Interviewer: The target is the bacterial endoribonuclease YoeB: MKILFHEKAFEEYLYWQINDKKTLKRLNSIIKDILRNPYEGLGKPEPLRYELQGYWSRRINLEDRLIYKIEDNNLIIISCAKHYE

The starting nanobody, numbered sequentially rather than by an antibody scheme, is: QVQLVESGGGLVQPGGSLRLSCAASGFPSGRFSKYRMGWFRQAPGQGLEAVAAISGDSSFTYYADSVKGRFTISRDNSKNTLYLQMNSLRAEDTAVYYCAALVFPSQDQDDLDTYWGQGTLVTVSS

Computed backbone of the complex, before any changes:
């Protein structure tokens, strides 16, 4: 399964790479877990509703979420940091 | 031992161009092409920021908004080399530029550390 980051999500991933190695390691553990178990496991997997229907979330830490979808054997990541809409 | 060595920095006038190179050595045979690579920069008195990144097979690229349309990242896996073409340079592009091999999620049990180059100075001044 290929891992595809949306541009904003990759910016957030690079932020962790520079600034917070602990969060980066946690995020990578969750991503590896999704590749094994797409809808159960680490970070309290939850399906999202409304405009994000079909997407799932995993908790990285108290404030930050990984938002993803599995489509055509791709793991699509649209966010990996805290959001304010 | 993995080493990343940047070159191509220097003094250039605004509107000018430079091409940075990053020569990678010490990777086991075939391993350079498995790493996502990036360029980062640090301006005087500022924090480190991401400039551009590229996947192992070059199928994915990322650019910071401040450099889109002016900078192009590329790589040559046969030469274990990463490049940054910088066009239409501005004074705010003045920084030390660092090459990096990035940590990225994989099925491998080994967590690889980020490898960093020593940096190359780019000065854009009239």
């Amino acid at each position: 399964m290929k891992i595809l980051f949306h541009e904003k999500a990759f910016e957030e991933y690079l932020y962790w790479q520079i600034n917070d190695k602990k969060t980066l390691k946690r995020l990578n553990s969750i991503i590896k877990d999704i590749l094994r178990n797409p809808y159960e496991g680490l970070g309290k997997p939850e399906p999202l509703r409304y405009e994000l229907q079909g997407y799932w979330s995993r908790r990285i830490n108290l404030e930050d979420r990984l938002i993803y979808k599995i489509e055509d054997n791709n793991l699509i990541i649209i966010s990996c940091a805290k959001h304010y809409e | 031992q993995v080493q990343l060595v940047e070159s191509g920095g220097g003094l250039v006038q605004p509107g000018g161009s430079l091409r940075l190179s990053c020569a990678a050595s010490g990777f086991p045979s075939g391993r350079f092409s498995k790493y996502r690579m990036g360029w980062f920069r640090q301006a005087p008195g500022q924090g480190l920021e991401a400039v551009a990144a590229i996947s192992g097979d070059s199928s994915f690229t990322y650019y910071a908004d401040s450099v889109k349309g002016r900078f192009t990242i590329s790589r040559d896996n046969s030469k274990n080399t990463l490049y940054l073409q910088m066009n239409s340079l501005r004074a705010e592009d003045t920084a030390v530029y660092y090459c990096a091999a990035l940590v990225f999620p994989s099925q491998d049990q080994d967590d690889l550390d980020t490898y960093w180059g020593q940096g190359t100075l780019v000065t854009v001044s009239s």

How does it sit?

Designer: Its framework rests on target Leu14 and Ile18, CDR2 gathers around target Phe10, and CDR3 spans the target's strand at Ile3 and Phe5 and its helices at Tyr13, Gln17 and Asn28. All structures and outcomes here are computed, not measured.

Interviewer: Does R36Y/F104V/Q109D help or hurt? Binder Arg36 grazes target Ile3 and Phe10, Phe104 lies against target Ile3, Phe5 and Tyr13, and Gln109 has no lasting contact.

Designer: It helps greatly in the prediction and becomes the working design. Tyr36 packs against target Phe10, Val104 keeps target Phe5 and Tyr13, and Asp109 brushes target Lys32. An aromatic ring probably suits Phe10 better than a charge, though no change is isolated.

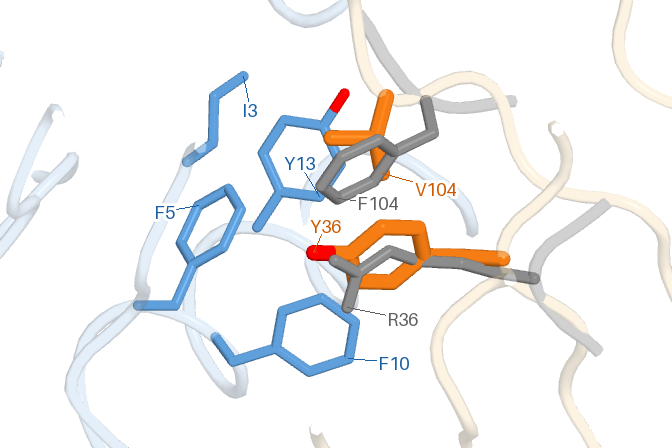
F104V and R36Y near target Ile3, Phe5, Phe10 and Tyr13, with old side chains gray, new ones orange and target residues blue. Only one of the repeated predictions is pictured each time, with dashes for its possible hydrogen bonds; the description keeps to bonds found in a majority of the models.

Interviewer: How does binding shift with D57L/S59G/F60Y? Binder Asp57 and Ser59 skim target Lys2, and Phe60 rests on target Phe10.

Designer: Predicted binding shifts sharply downward. Tyr60 keeps Phe10 and hydrogen-bonds to target Phe5's backbone, but Leu57 and Gly59 make no steady contact. Removing an acid near Lys2 may contribute.

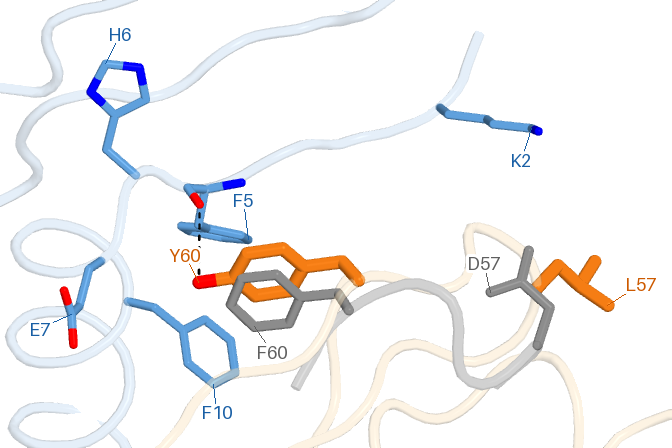
F60Y and D57L with target Lys2, Phe5 and Phe10.

Interviewer: Does Y36F/F60M/D110S enhance binding? Both binder rings touch target Phe10, while Asp110 hydrogen-bonds to target Lys32 and pairs with target Arg36.

Designer: No, it reduces predicted binding. Phe36 covers target Phe5 and Phe10, Met60 moves to target Leu4 and Phe5, and Ser110 only grazes Lys32. Losing Phe60's ring against Phe10 is a plausible cost.

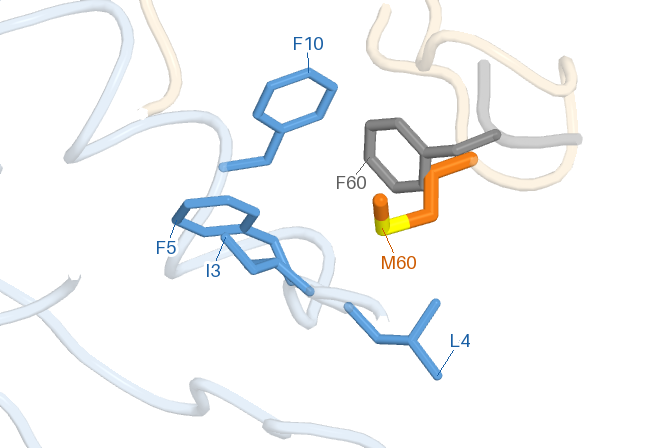
F60M with target Leu4, Phe5 and Phe10.

Interviewer: Binder Ala53 touches target Phe10, Gln107 bonds to the target backbone at Met1 and Leu35, and Asp109 brushes target Lys32. Does A53K/Q107H/D109S help or hurt?

Designer: It is predicted to hurt badly, and no reliable pose emerges. Lysine may be too long and charged for alanine's place.

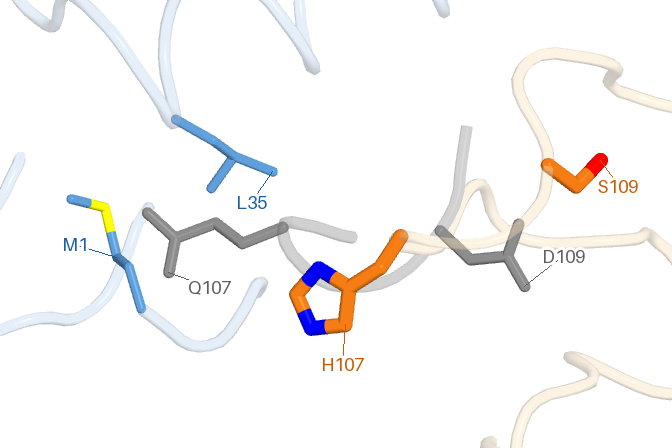
Q107H and D109S, overlaid on the earlier pose, with target Met1 and Leu35.

Interviewer: Does binding shift with F60Y/L102A/V104Y? Binder Phe60 meets target Phe10, Leu102 meets target Gln17, and Val104 meets target Phe5 and Tyr13.

Designer: It shifts far downward in the prediction. The placement is uncertain, so crowding by the tyrosines is only a guess.

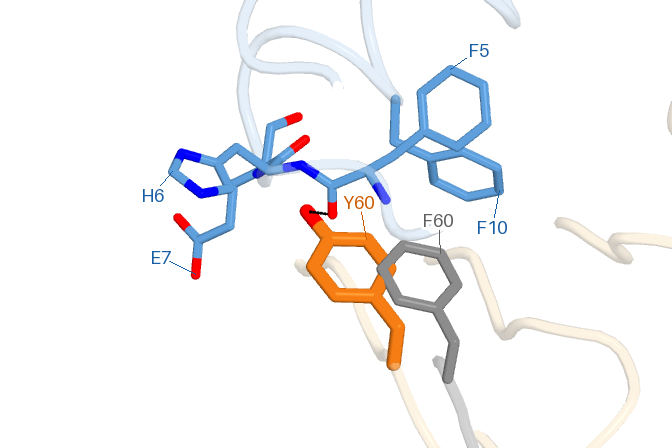
F60Y with target Phe5, His6, Glu7 and Phe10.

Interviewer: Does F60R/Y62K/D109P enhance binding? Binder Phe60 and Tyr62 share target Phe10, Tyr62 also covers target Glu7, Glu11 and Leu14, and Asp109 grazes target Lys32.

Designer: No, modelled binding falls steeply, without a dependable pose. Replacing both rings with charges probably leaves that hydrophobic patch poorly covered.

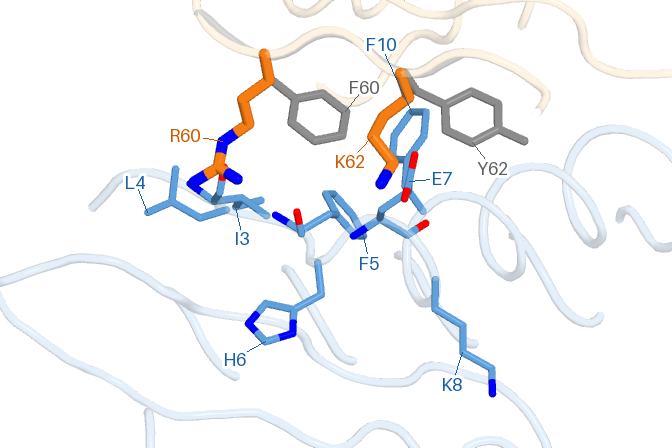
Y62K and F60R, overlaid on the earlier pose, with target Phe5, Glu7 and Phe10.

Interviewer: Does S59G/F60R/D110L help or hurt? Binder Ser59 skims target Lys2, Phe60 contacts target Phe10, and Asp110 holds target Lys32 and Arg36.

Designer: It hurts predicted binding greatly. Gly59 is out of contact, Leu110 lies against Lys32, and Arg60 trades Phe10 for a hydrogen bond to target Phe5's backbone. That bond seems a poor substitute for ring packing.

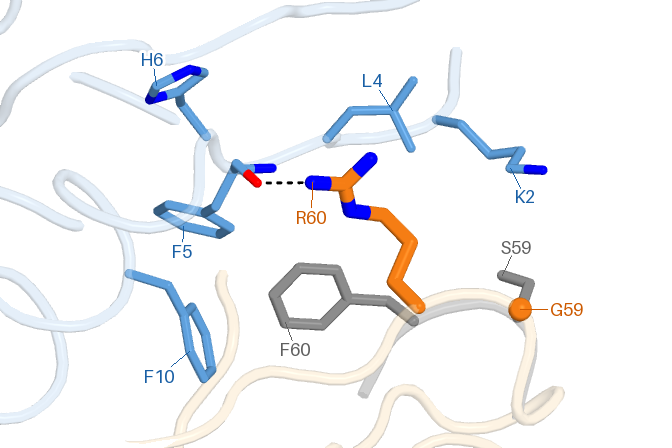
F60R and S59G with target Lys2, Phe5 and Phe10.

Interviewer: Binder Tyr62 covers target Glu7, Phe10, Glu11 and Leu14. Val103 bonds to target Tyr13 and Gln17, and Gln107 to target Met1 and Leu35. How does Y62A/V103M/Q107R shift binding?

Designer: Strongly downward, as computed, and the binder repositions. Ala62 and Met103 lose touch, while Arg107 rests on target Leu35 and Arg36. Alanine is presumably too small to cover the helix as tyrosine does.

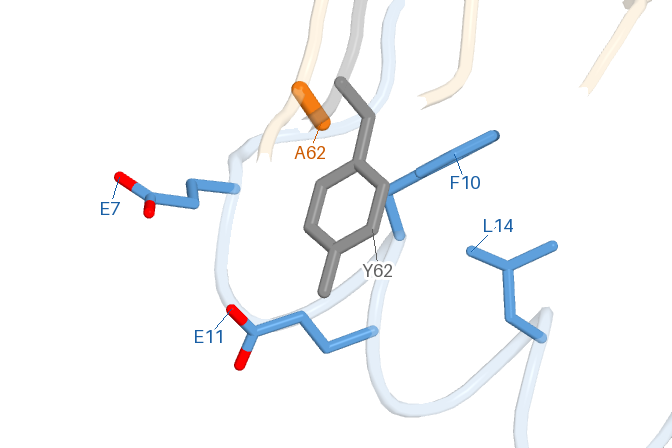
Y62A with target Glu7, Phe10, Glu11 and Leu14.

Interviewer: Does V104I/P105M/D110Y enhance binding? Binder Val104 touches target Phe5 and Tyr13, Pro105 touches target Asn28, Ile31 and Lys32, and Asp110 holds target Lys32 and Arg36.

Designer: Yes, it enhances predicted binding, and this becomes the working design. Met105 reaches target Lys2 and Ile3, and binder Tyr36 gains a hydrogen bond to that isoleucine's backbone. Ile104 and Tyr110 make only glancing contact. A better grip on the strand may outweigh the lost salt bridge to Arg36.

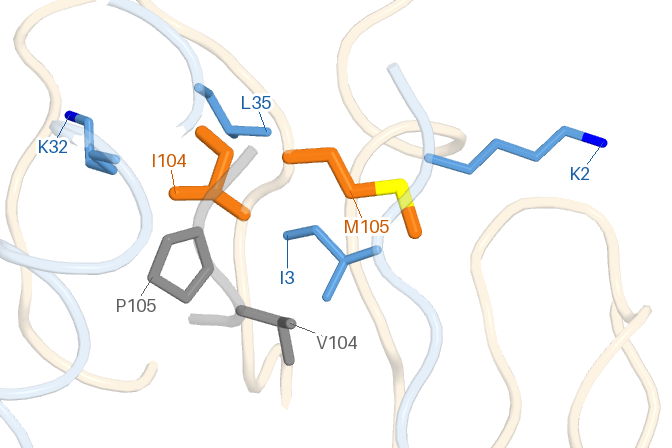
P105M and V104I with target Lys2, Ile3, Lys32 and Leu35.

Interviewer: Binder Asp57 now forms a salt bridge with target Lys2, Ser59 has no steady partner, and Asp108 grazes target Lys32. Does D57Y/S59F/D108E help or hurt?

Designer: It hurts severely in the prediction. None of the new residues holds the target, so the bridge to Lys2 goes unreplaced, which is probably part of the cost.

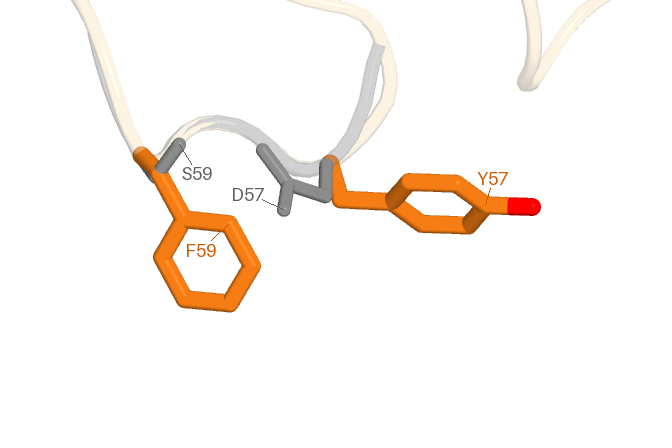
D57Y and S59F, with no target residue close enough to draw.

Interviewer: What shift comes with D57S/D108S/L112F? Binder Asp57 pairs with target Lys2, Asp108 skims target Lys32, and Leu112 lies along target Asn28, Ser29 and Lys32.

Designer: A large downward one is predicted. Phe112 finds target Asn28, Ile31 and Lys32, but neither serine engages. Polarity alone may not replace Asp57's charge.

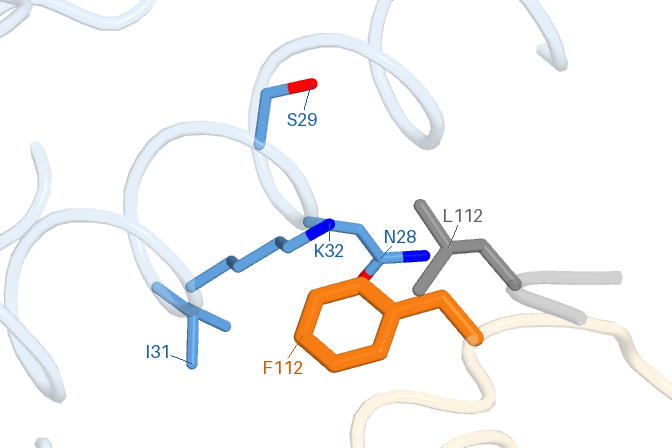
L112F with target Asn28, Ser29, Ile31 and Lys32.

Interviewer: Does V103A/Q107K/D109N enhance binding? Binder Val103 touches target Tyr13, Gln107 hydrogen-bonds with target Leu35 and Arg36, and Asp109 brushes target Lys32.

Designer: No, predicted binding is essentially unaltered, and the working design stays. The pose moves: Ala103 makes backbone hydrogen bonds with target Gln17 and Asn28, Lys107 grazes target Met1, and Asn109 sits free. Gains and losses appear to cancel.

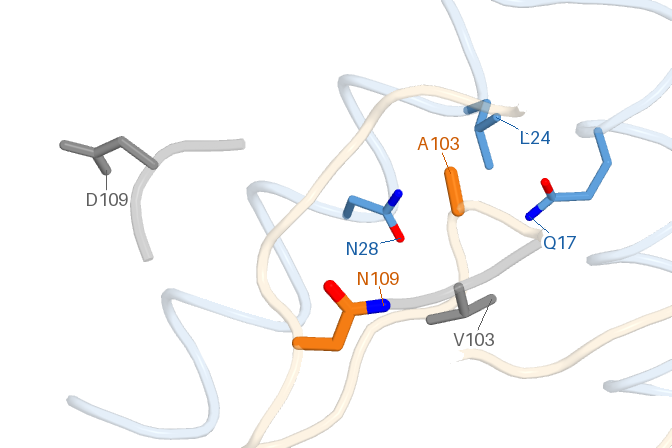
V103A and D109N with target Gln17, Leu24 and Asn28.

Interviewer: Does D57Y/S106L/Q107I help or hurt? Binder Asp57 pairs with target Lys2, Ser106 skims target Lys32 and Leu35, and Gln107 holds target Leu35 and Arg36.

Designer: It is expected to hurt greatly. There is no trustworthy pose to explain why, though tyrosine cannot supply Asp57's charge.

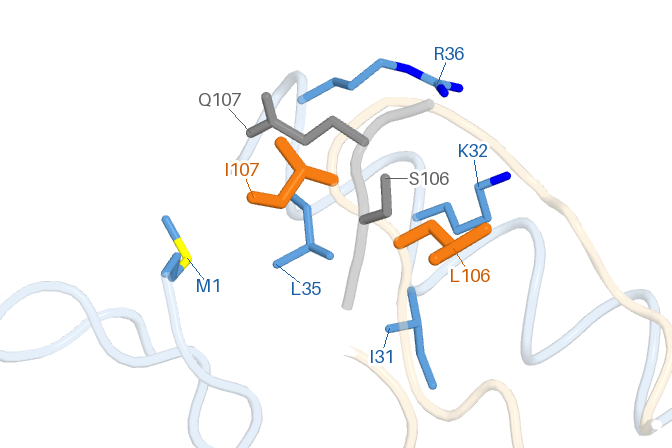
Q107I and S106L, overlaid on the earlier pose, with target Lys32, Leu35 and Arg36.

Interviewer: How does S106G/Q107Y/L112F shift binding? Binder Ser106 and Gln107 start from those same contacts, and Leu112 from target Asn28, Ser29 and Lys32.

Designer: Computed binding shifts downward. Gly106 and Tyr107 only brush target Met1. Phe112 adds target Ile3 and Ile31 but loses the backbone hydrogen bond with Asn28. The extra packing may not repay the lost polar contacts.

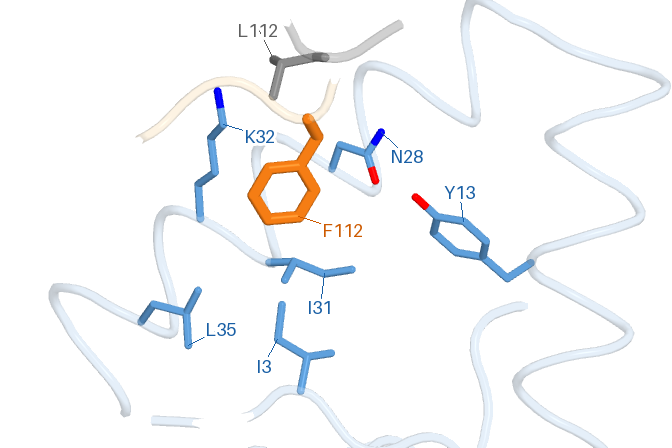
L112F with target Ile3, Asn28, Ile31 and Lys32.

Interviewer: Does Q107Y/Y110P/L112F enhance binding? It replaces binder Gln107 and Leu112 along that same helix, plus Tyr110, which grazes target Lys32.

Designer: No, modelled binding is reduced. Tyr107 keeps target Leu35, Pro110 still grazes Lys32, and Phe112 meets target Asn28 and Lys32. The hydrogen bonds from binder positions 107 and 112 are again missing, a possible cause.

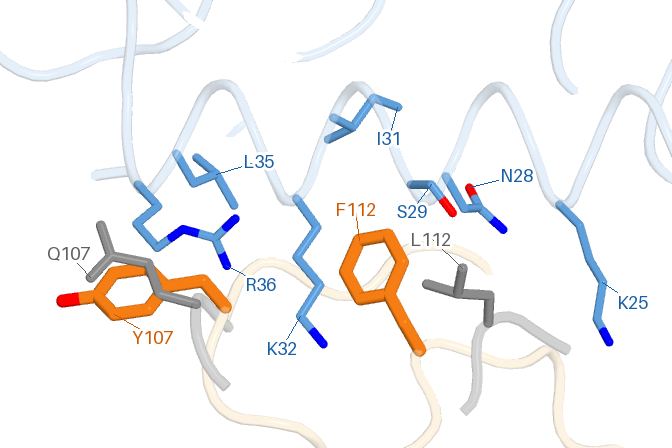
L112F and Q107Y with target Asn28, Lys32, Leu35 and Arg36.

Interviewer: Binder Phe60 rests on target Phe10, Asp108 skims target Lys32, and Thr114 hydrogen-bonds to target Gln17. Does F60S/D108Y/T114D help or hurt?

Designer: It hurts predicted binding heavily. Asp114 preserves the Gln17 bond, but Ser60 and Tyr108 have no steady partners. Suspicion falls on the lost ring beside Phe10.

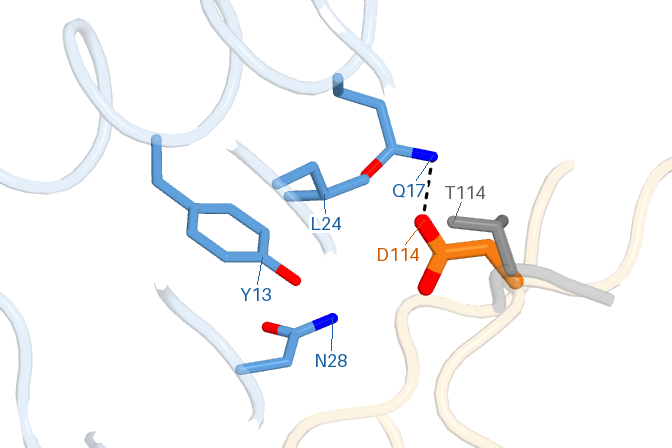
T114D with target Tyr13, Gln17, Leu24 and Asn28.

Interviewer: Which way, if any, does D57G/Y62H/L102I shift binding? Binder Asp57 pairs with target Lys2, Tyr62 covers target Phe10, Glu11 and Leu14, and Leu102 touches target Gln17.

Designer: Far downward, by prediction. Gly57 loses the salt bridge, His62 misses Leu14, and Ile102 moves to target Tyr13 and Leu14. The missing charge and smaller ring could both matter.

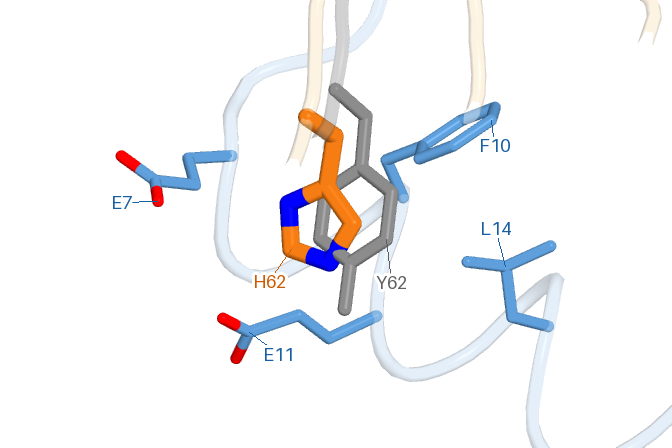
Y62H with target Glu7, Phe10, Glu11 and Leu14.

Interviewer: Does L102Y/Q107P/T114G enhance binding? Binder Leu102 and Thr114 both contact target Gln17, while Gln107 holds target Leu35 and Arg36.

Designer: No, expected binding drops sharply. Tyr102 spreads over target Phe10, Tyr13, Leu14 and Gln17, Pro107 loses the bond to Leu35, and Gly114 lets go of Gln17. Lost hydrogen bonds may contribute, but the contacts don't readily explain so large a drop.

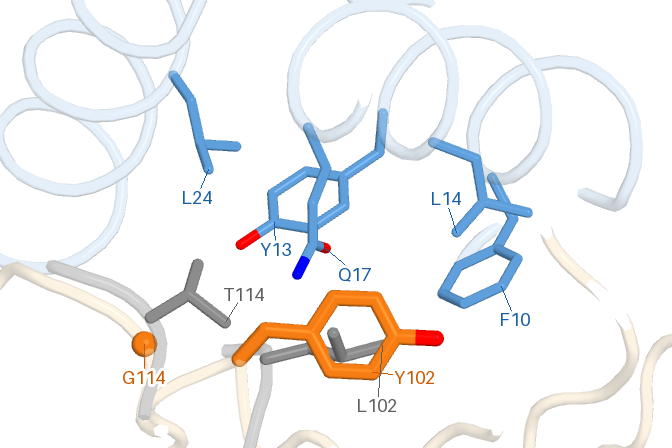
L102Y and T114G with target Phe10, Tyr13, Leu14 and Gln17.

Interviewer: Does D57N/F60Y/D113L help or hurt? Binder Asp57 and Asp113 pair with target Lys2 and Lys25 respectively, and Phe60 touches target Phe10.

Designer: It hurts greatly in the prediction, leaving the pose unresolved. Removing the acidic partners of both lysines is a plausible reason.

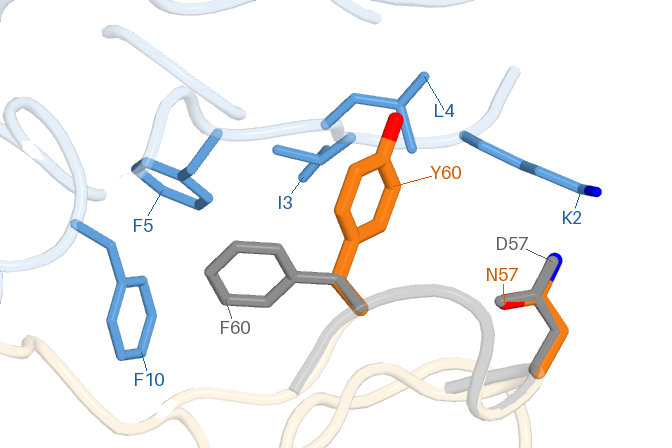
F60Y and D57N, overlaid on the earlier pose, with target Lys2, Phe5 and Phe10.

Interviewer: Which design ranks best overall?

Designer: The one combining R36Y/F104V/Q109D with V104I/P105M/D110Y. It has a confidently modelled interface and is predicted to bind far better than the start: QVQLVESGGGLVQPGGSLRLSCAASGFPSGRFSKYYMGWFRQAPGQGLEAVAAISGDSSFTYYADSVKGRFTISRDNSKNTLYLQMNSLRAEDTAVYYCAALVIMSQDDYDLDTYWGQGTLVTVSS

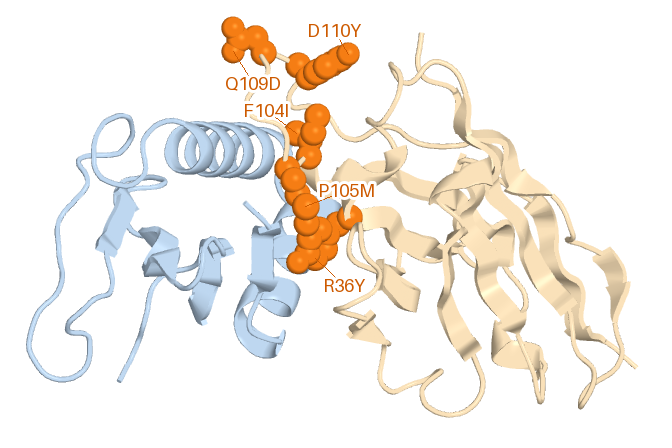
The final complex, with the target pale blue, the binder pale orange and side chains differing from the start as orange spheres.

Interviewer: What does this target want from a binder?

Designer: The predictions favor hydrophobic cover for target Phe10 and Leu14, supplied by the binder's aromatic Tyr36, Phe40, Phe60 and Tyr62 and its small Ala50 and Ala53. At the target's strand, they favor binder Met105 against Lys2 and Ile3. They also favor acids facing target Lys2 and Lys25, here binder Asp57 and Asp113. Along the helices, binder Leu102 and Thr114 meet target Gln17, Leu112 fits target Asn28 and Lys32, and Gln107 bonds to target Leu35, although one variant with Lys107 holds level.

They argue against replacing binder Asp57, Phe60 or Tyr62, even with similar residues, and against enlarging Leu112 to phenylalanine. Extra contact from a bulkier side chain is no assurance of better predicted binding. Because the changes come in groups, each preference for a single position remains an inference.